# Side-chain swaps in a nanobody against a phage SaV-like protein

The target was the SaV-like protein of an uncultured Caudovirales phage.

Target sequence: MSFFVKKAEPKEIKIPQRIRNLDRASLLQWFDNSIMSLGASFDKWRYHDGPIGEVDDAIIALNNIWEELQGRVDAHN

Starting nanobody, numbered sequentially like the target: DVQLVESGGGLVQPGGSLRLSCAASGDSFGIYMMGWYRQAPGKQRELVATIAGSGSTIYADSVKGRFTISRDNAKNTVYLQMNSLRPEDTAVYYCNAARLSADLDPISYWGQGTLVTVSS

Predicted starting complex, target first:
């Protein structure tokens, strides 16, 4: 499920096994950090002529971590 | 890219304290997951502690209650306060800065390490 817009894009990037193997606390910590990365890429686009493609990539990465978190809730493991 | 310089290692008696510092330069400090890792002779490098840009922390079980990681985003510096040091804490301590690419691949940078020796 997308964080911003419900759209049929969630299958573009497979979640690496390294991410799937993270414990819950580590995955949440990386989710926290990915929010910061999105903010930084957005500020770069907004204030420093940064490429909007970096913002798109950050959104995709954050959404994929979110999907992994949601998948673990659904799997009860 | 990010350059990391550790300092604060040294020789200390059991029960003593040390404070490690890691100064970062280069890209924006606040987007990196900062961490301390250590490697004792003949052992694999192991996680000691991590701290996200938000301030969220994780510690290895072996150091909980004795070590504290902190960061000062205004100074681009991460710290490790090590209390109640034991001989088994003897290792080279490495500072790490990491983030995830869009493909969720790690992009990380390492310092050169600072030696901590805890001995009688």
């Amino acid at each position: 499920m997308s964080f911003f817009v419900k759209k049929a894009e969630p299958k573009e990037i497979k979640i690496p096994q390294r991410i799937r193997n993270l414990d819950r606390a580590s995955l949440l910590q990386w989710f926290d950090n990915s929010i910061m990365s999105l903010g930084a890429s957005f500020d770069k686009w907004r204030y420093h002529d940064g490429p909007i493609g970096e913002v798109d990539d950050a959104i995709i990465a954050l959404n994929n971590i979110w999907e992994e978190l949601q998948g673990r809730v659904d799997a009860h493991n | 890219d990010v350059q990391l310089v550790e300092s604060g290692g040294g020789l200390v008696q059991p029960g003593g304290s040390l404070r490690l510092s890691c100064a970062a330069s280069g890209d924006s400090f606040g987007i990196y997951m900062m961490g301390w890792y250590r490697q004792a002779p003949g052992k694999q490098r192991e996680l000691v502690a991590t701290i996200a840009g938000s301030g969220s922390t994780i510690y290895a079980d072996s150091v909980k209650g004795r070590f504290t990681i902190s960061r000062d985003n205004a100074k681009n510096t991460v710290y490790l306060q090590m209390n109640s040091l034991r001989p088994e804490d003897t290792a080279v301590y490495y500072c790490n800065a990491a983030r995830l690419s869009a493909d969720l691949d790690p992009i990380s940078y390492w310092g050169q390490g600072t030696l901590v020796t805890v001995s009688s």

All structures and binding changes described here were predicted by computation, and none was measured.

## Ser56Leu + Ala102Ile + Asp105Gln

Swapped into the starting sequence, Ser56Leu + Ala102Ile + Asp105Gln left predicted binding about the same. In CDR2, Leu56 kept the backbone hydrogen bond to target Gln29 and added packing there and on Asp32, while Ile102 in CDR3 reached target Ile60. Neutral Gln105 lost the salt bridge to target Arg18, although binder Arg99 gained one with target Asp57. Gains and losses may have cancelled, and the starting design remained the parent sequence.

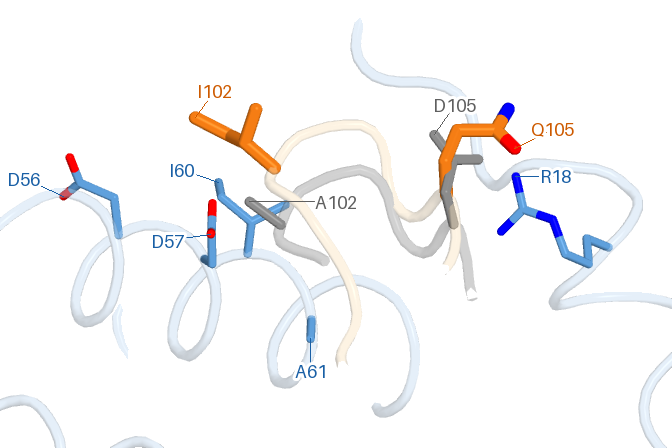
Ala102Ile and Asp105Gln near target Arg18, Asp57 and Ile60, with old side chains gray, new ones orange and target residues blue. These views use one predicted model apiece and draw its polar contacts as dashes; the description keeps to bonds found in a majority of the models.

## Arg99Leu + Leu104Val

Predicted affinity following Arg99Leu + Leu104Val decreased relative to the parent sequence. Leu104 had lain against target Ile15, Pro16, Ile19, Ala61 and Ile65, with a backbone hydrogen bond to Arg18. The shorter valine touched only Pro16 and Asn64 and lost that bond. Position 99 was peripheral with either residue. Thinner nonpolar contact or the missing charge could have been responsible, and the pair was dropped.

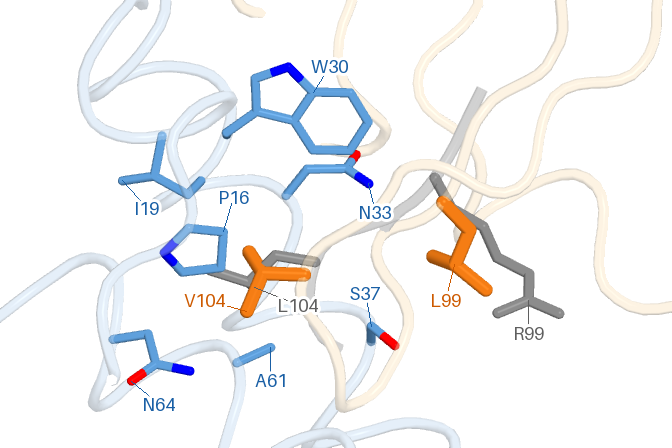
Leu104Val and Arg99Leu, with target Pro16, Ile19, Trp30 and Asn64.

## Tyr32Val + Ile51Val

The binding outlook for Tyr32Val + Ile51Val was strongly negative, with no reliable complex predicted. Tyr32 in CDR1 had only grazed target Asn33, as Ile51 in CDR2 had target Gln29, so the contacts did not explain the result. The larger side chains may have supported the nanobody's own loops.

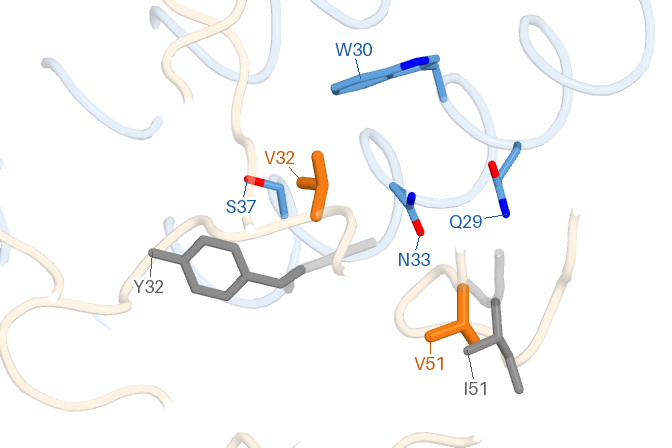
Tyr32Val and Ile51Val near target Gln29 and Asn33.

## Leu104Val + Asp105Ala

The Leu104Val + Asp105Ala design was predicted to be a better binder than the parent sequence. This time Val104 kept the backbone hydrogen bond to target Arg18 and packed on Pro16, Ile19 and Asn64. Ala105 traded the Arg18 salt bridge for simple packing. Farther away, binder Ser28 and Ser56 gained hydrogen bonds to target Lys44 and Asp32.

Valine had now appeared in both a loss and a gain, so its effect probably depended on its neighbors. Both swaps were carried forward.

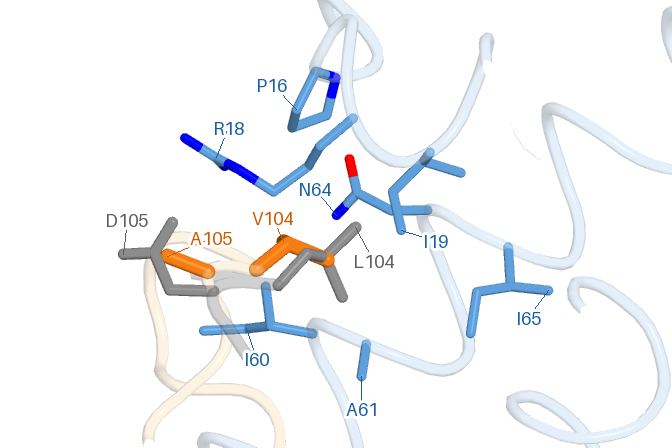
Leu104Val and Asp105Ala, with target Pro16, Arg18, Ile19 and Asn64.

## Met33Gln + Leu100Val

Introduced into the new parent sequence, Met33Gln + Leu100Val severely impaired predicted binding and left the pose uncertain. Met33 had packed on target Gln29, Trp30 and Asn33, and Leu100 on target Trp30 and Ala61. Glutamine is more polar than methionine and valine shorter than leucine, so either could have weakened the nonpolar cover over the tryptophan.

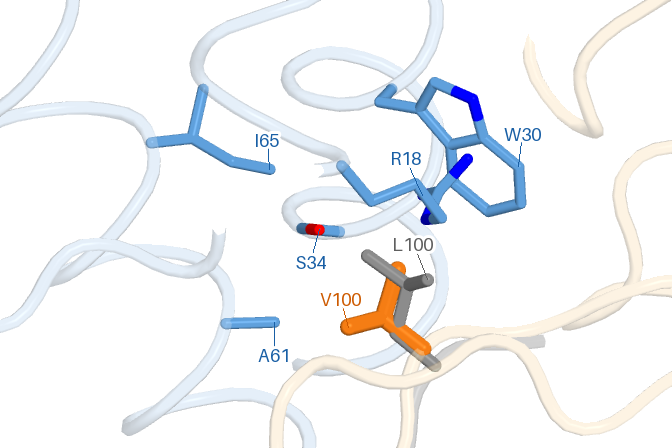
Leu100Val beside target Trp30 and Ala61.

## Gly53Pro + Ala105Arg

Modelled affinity fell sharply after Gly53Pro + Ala105Arg, and no dependable pose emerged. Gly53 had made a backbone hydrogen bond to target Asn33, and Ala105 had rested against target Arg18. Proline restricts the backbone and lacks an amide hydrogen, while arginine would bring like charges together. Either was a plausible cause.

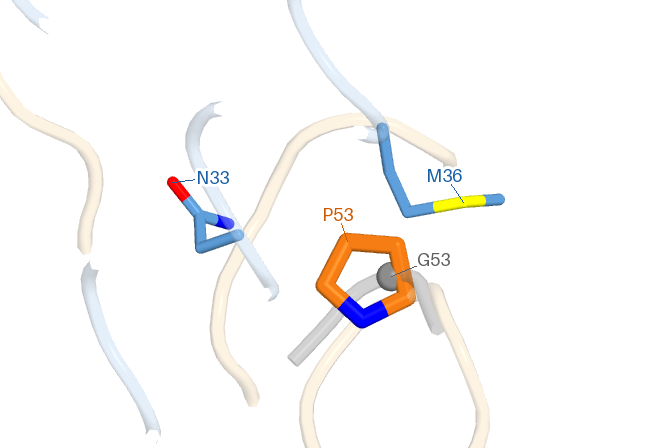
Gly53Pro near target Asn33 and Met36.

## Ile31Leu + Gly53Asn

For Ile31Leu + Gly53Asn, the predicted binding outlook was positive. Leu31 preserved the backbone hydrogen bonds to target Asn33 and Ser37 and extended its packing from Ser37 to Glu54. Where glycine had offered only a backbone bond, Asn53 added hydrogen bonds to target Asn33 and Ser37 and packed on Asn33 and Met36. A short amide, able to both donate and accept, seemed well suited to this polar helix face. The two swaps entered the parent sequence together.

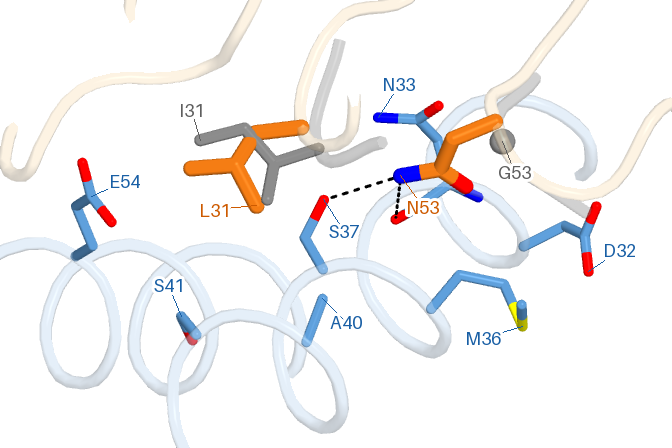
Ile31Leu and Gly53Asn against target Asn33, Met36, Ser37 and Glu54.

## Leu100Phe + Pro106Ile

The Leu100Phe + Pro106Ile design was computed to bind about as well as the parent sequence. Phe100 retained target Trp30 and Ala61 and also reached Arg18 and Ile19. Ile106 packed on target Arg18, which proline had scarcely met. However, binder Asp103 lost its backbone hydrogen bond to that arginine and binder Ala105 lost its packing there, perhaps offsetting the gains. Neither swap was retained.

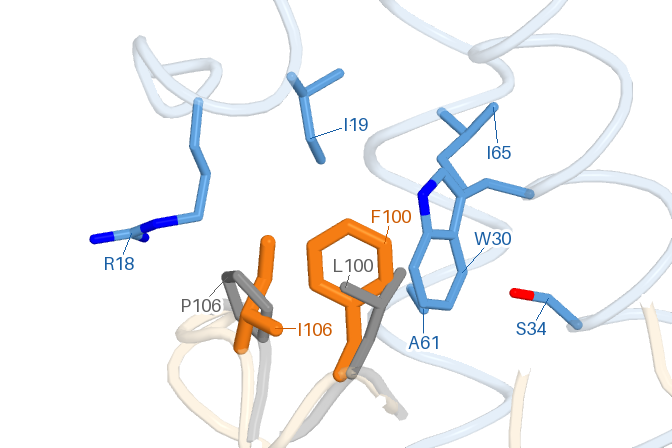
Leu100Phe and Pro106Ile, with target Arg18, Ile19, Trp30 and Ala61.

## Thr50Leu + Asn53Gln + Val104Trp

Placed in the parent sequence, Thr50Leu + Asn53Gln + Val104Trp greatly weakened predicted binding, leaving no credible arrangement of the complex. Leucine lacked the hydroxyl with which Thr50 could bond to target Gln29. Glutamine moved the amide that had met target Asn33 and Ser37 one carbon outward, and tryptophan may have crowded target Pro16, Ile19 and Asn64. Their individual effects could not be separated.

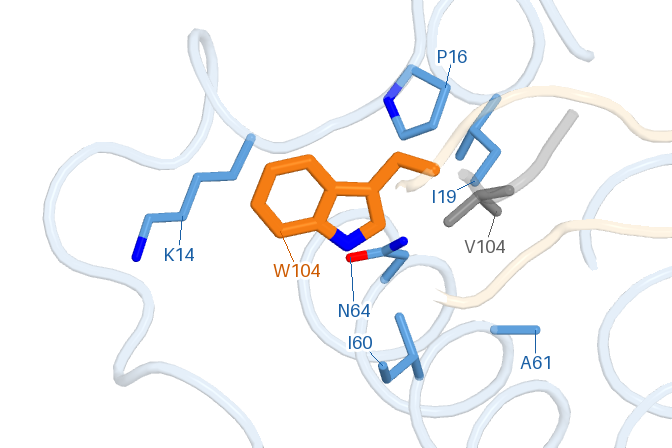
Val104Trp near target Pro16, Ile19 and Asn64.

## Ala52Arg + Thr57Ile + Ala102Gly

Expected affinity following Ala52Arg + Thr57Ile + Ala102Gly dropped steeply, and the nanobody could not be placed with confidence. Ala52 had packed on target Asn33, where arginine may not have fitted. Ala102 had made a backbone hydrogen bond to target Asp57, which a more flexible glycine might hold less steadily. Binder Thr57 had only skirted target Gln29.

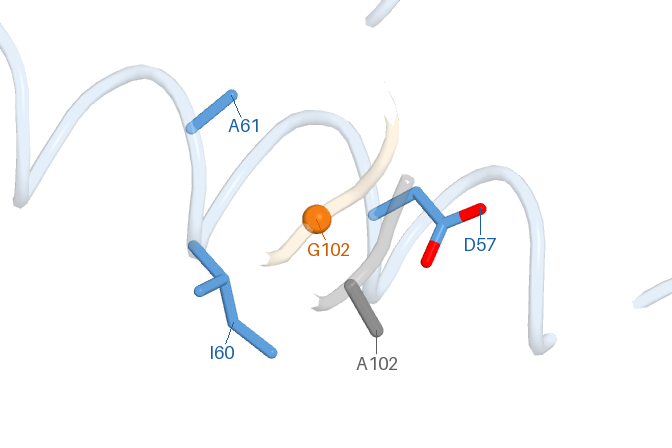
Ala102Gly beside target Asp57 and Ile60.

## Leu31Ile + Arg99Gly

The outlook for Leu31Ile + Arg99Gly was very poor, with no trustworthy binding mode predicted. Arg99 by now formed a salt bridge with target Asp57, which glycine could not replace. Returning to Ile31 risked the packing on target Glu54, but earlier designs had bound in the models with isoleucine there. Losing the arginine was therefore the likelier, though unproven, cause.

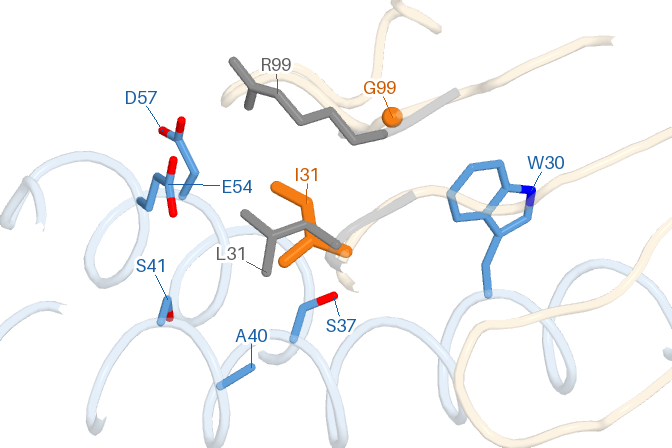
Leu31Ile and Arg99Gly, with target Ser37, Glu54 and Asp57.

## Arg99Lys + Val104Tyr

The Arg99Lys + Val104Tyr design was a worse predicted binder than the parent sequence. Although still positive, Lys99 did not reproduce the salt bridge to target Asp57, suggesting that arginine's reach and shape mattered. Tyr104 packed on target Pro16 and Ile60 but gave up Ile19 and Asn64. Binder positions 103 and 104 both lost their backbone hydrogen bonds to target Arg18, as though the ring had displaced the loop.

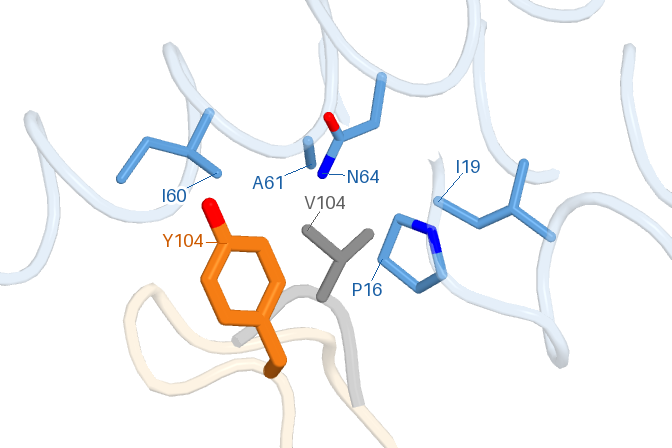
Val104Tyr among target Pro16, Ile19, Ile60 and Asn64.

## Leu100Phe + Ser101Gly + Ala105Glu

Swapped into the parent sequence, Leu100Phe + Ser101Gly + Ala105Glu boosted predicted binding. Phe100 packed on target Trp30 and Ala61, as leucine had, and position 101 stayed at the margin of target Asp57. Glu105 only brushed target Arg18 and formed no salt bridge. Binder Pro106 gained contact with Arg18, while binder Val104 lost target Pro16.

These contacts did not readily explain the gain, though a snugger aromatic fit or a more relaxed loop was possible. All three swaps were carried forward.

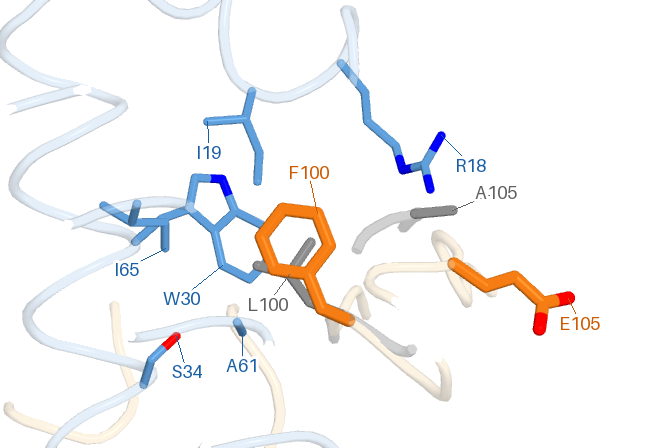
Leu100Phe and Ala105Glu, with target Arg18, Trp30 and Ala61.

## Ala98Met + Ala102Asn

Against this parent sequence, computed affinity decreased following Ala98Met + Ala102Asn. Met98 kept alanine's contact with target Trp30 and added Arg18. Asn102, however, lost the backbone hydrogen bond to target Asp57 and lay only loosely near Asp56, Asp57 and Ile60. That loss may have outweighed the extra packing, and both alanines stayed.

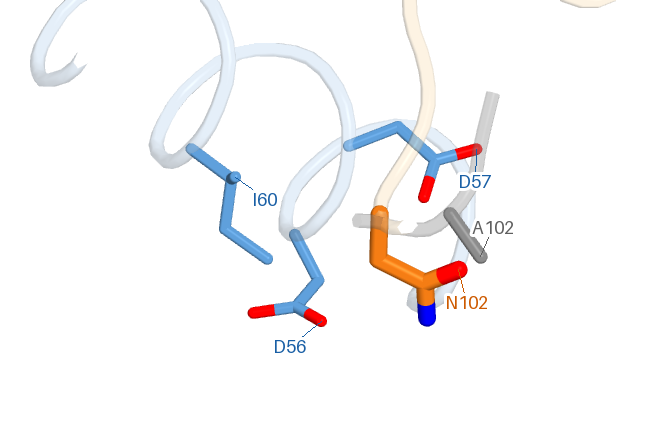
Ala102Asn near target Asp56, Asp57 and Ile60.

## Asn53Gly + Gly101Arg

The predicted outlook for Asn53Gly + Gly101Arg was strongly negative. Gly53 kept only the backbone hydrogen bond to target Asn33, giving up the other bonds to Asn33 and Ser37 and the packing on Asn33 and Met36. Neighboring binder Ser54 also lost its hydrogen bond to target Asp32. Arg101 touched target Asp57 without forming a salt bridge. The result supported a role for Asn53, although the arginine could have contributed to the decline.

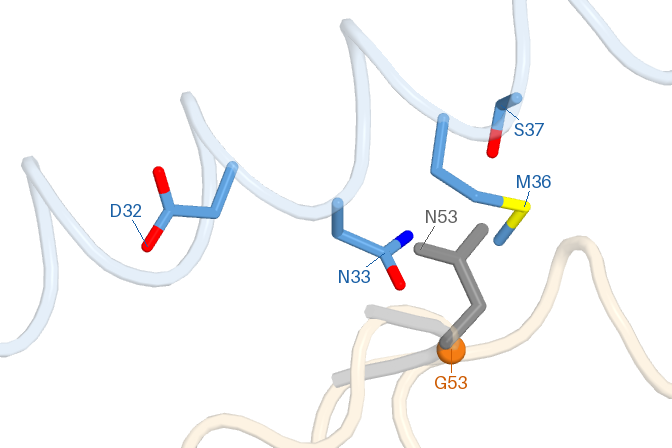
Asn53Gly opposite target Asp32, Asn33, Met36 and Ser37.

## Tyr32Ala + Ser54Ala + Phe100Tyr

The Tyr32Ala + Ser54Ala + Phe100Tyr design was predicted to be a far worse binder than the parent sequence, with no well-defined pose. Ala54 lacked the hydroxyl that had bonded to target Asp32, and Tyr100 brought a hydroxyl to the nonpolar contact with target Trp30 and Ala61. Shrinking binder Tyr32 again accompanied a large loss despite its minimal target contact, consistent with a structural role.

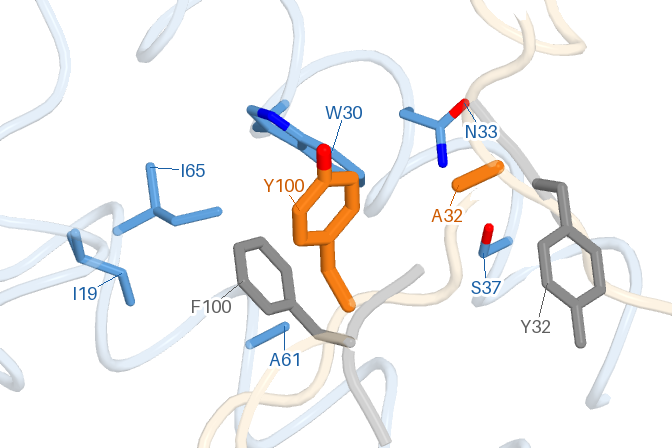
Phe100Tyr and Tyr32Ala laid onto the earlier design's pose, with target Trp30, Asn33 and Ala61.

## Met33Ile + Asn53Arg + Gly101Leu

Introduced together, Met33Ile + Asn53Arg + Gly101Leu badly impaired modelled binding, and no convincing complex was obtained. Branched isoleucine may not have followed methionine's path across target Gln29, Trp30 and Asn33. Arginine was probably too long for the bonds Asn53 had made to target Asn33 and Ser37, and Leu101 put a nonpolar group near target Asp57. The parent sequence stood.

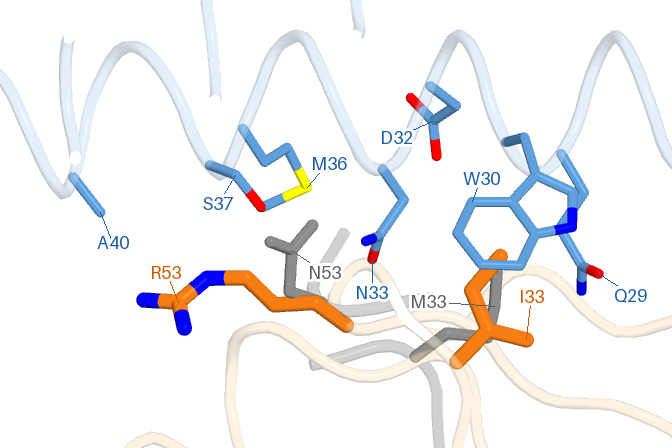
Asn53Arg and Met33Ile, with target Gln29, Trp30, Asn33 and Ser37.

## The resulting design

The best design carried Ile31Leu + Gly53Asn + Leu100Phe + Ser101Gly + Leu104Val + Asp105Glu. It had a confidently modelled interface and was predicted to bind far better than the starting nanobody.

Final sequence: DVQLVESGGGLVQPGGSLRLSCAASGDSFGLYMMGWYRQAPGKQRELVATIANSGSTIYADSVKGRFTISRDNAKNTVYLQMNSLRPEDTAVYYCNAARFGADVEPISYWGQGTLVTVSS

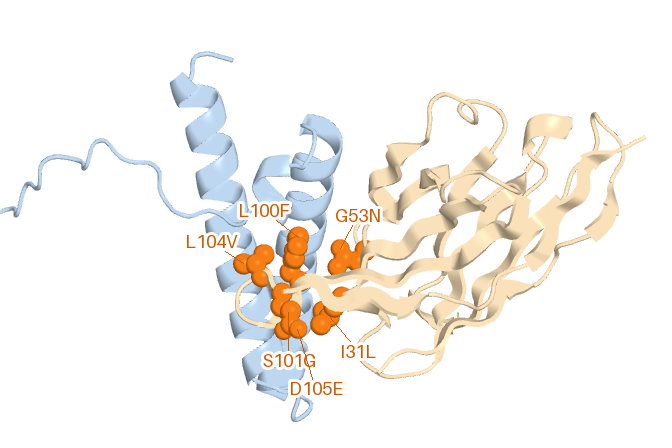
The whole final complex, with the target pale blue, the binder pale orange and side chains that differ from the start as orange spheres.

## What the target asked of a binder

Along the target helix running from Gln29 to Ser37, the predictions favored short polar side chains at binder Thr50, Asn53 and Ser54, flanked by Leu31 and a small Ala52. Over target Trp30 they favored nonpolar cover from binder Met33, Ala98 and phenylalanine or leucine at position 100.

In the rest of CDR3, they favored Arg99 paired with target Asp57, a small residue at 101, and an aliphatic residue at 104 against target Ile19. Backbone hydrogen bonds from binder Ala102 to target Asp57, and from binder positions 103 and 104 to target Arg18, completed this region. A salt bridge from binder position 105 was dispensable.

The predictions disfavored designs that shrank binder Tyr32, replaced Met33, Asn53 or Arg99, put a large ring at 104, or set a positive charge at 105 beside target Arg18. Because every swap was tested alongside others, these preferences remained inferences from combinations.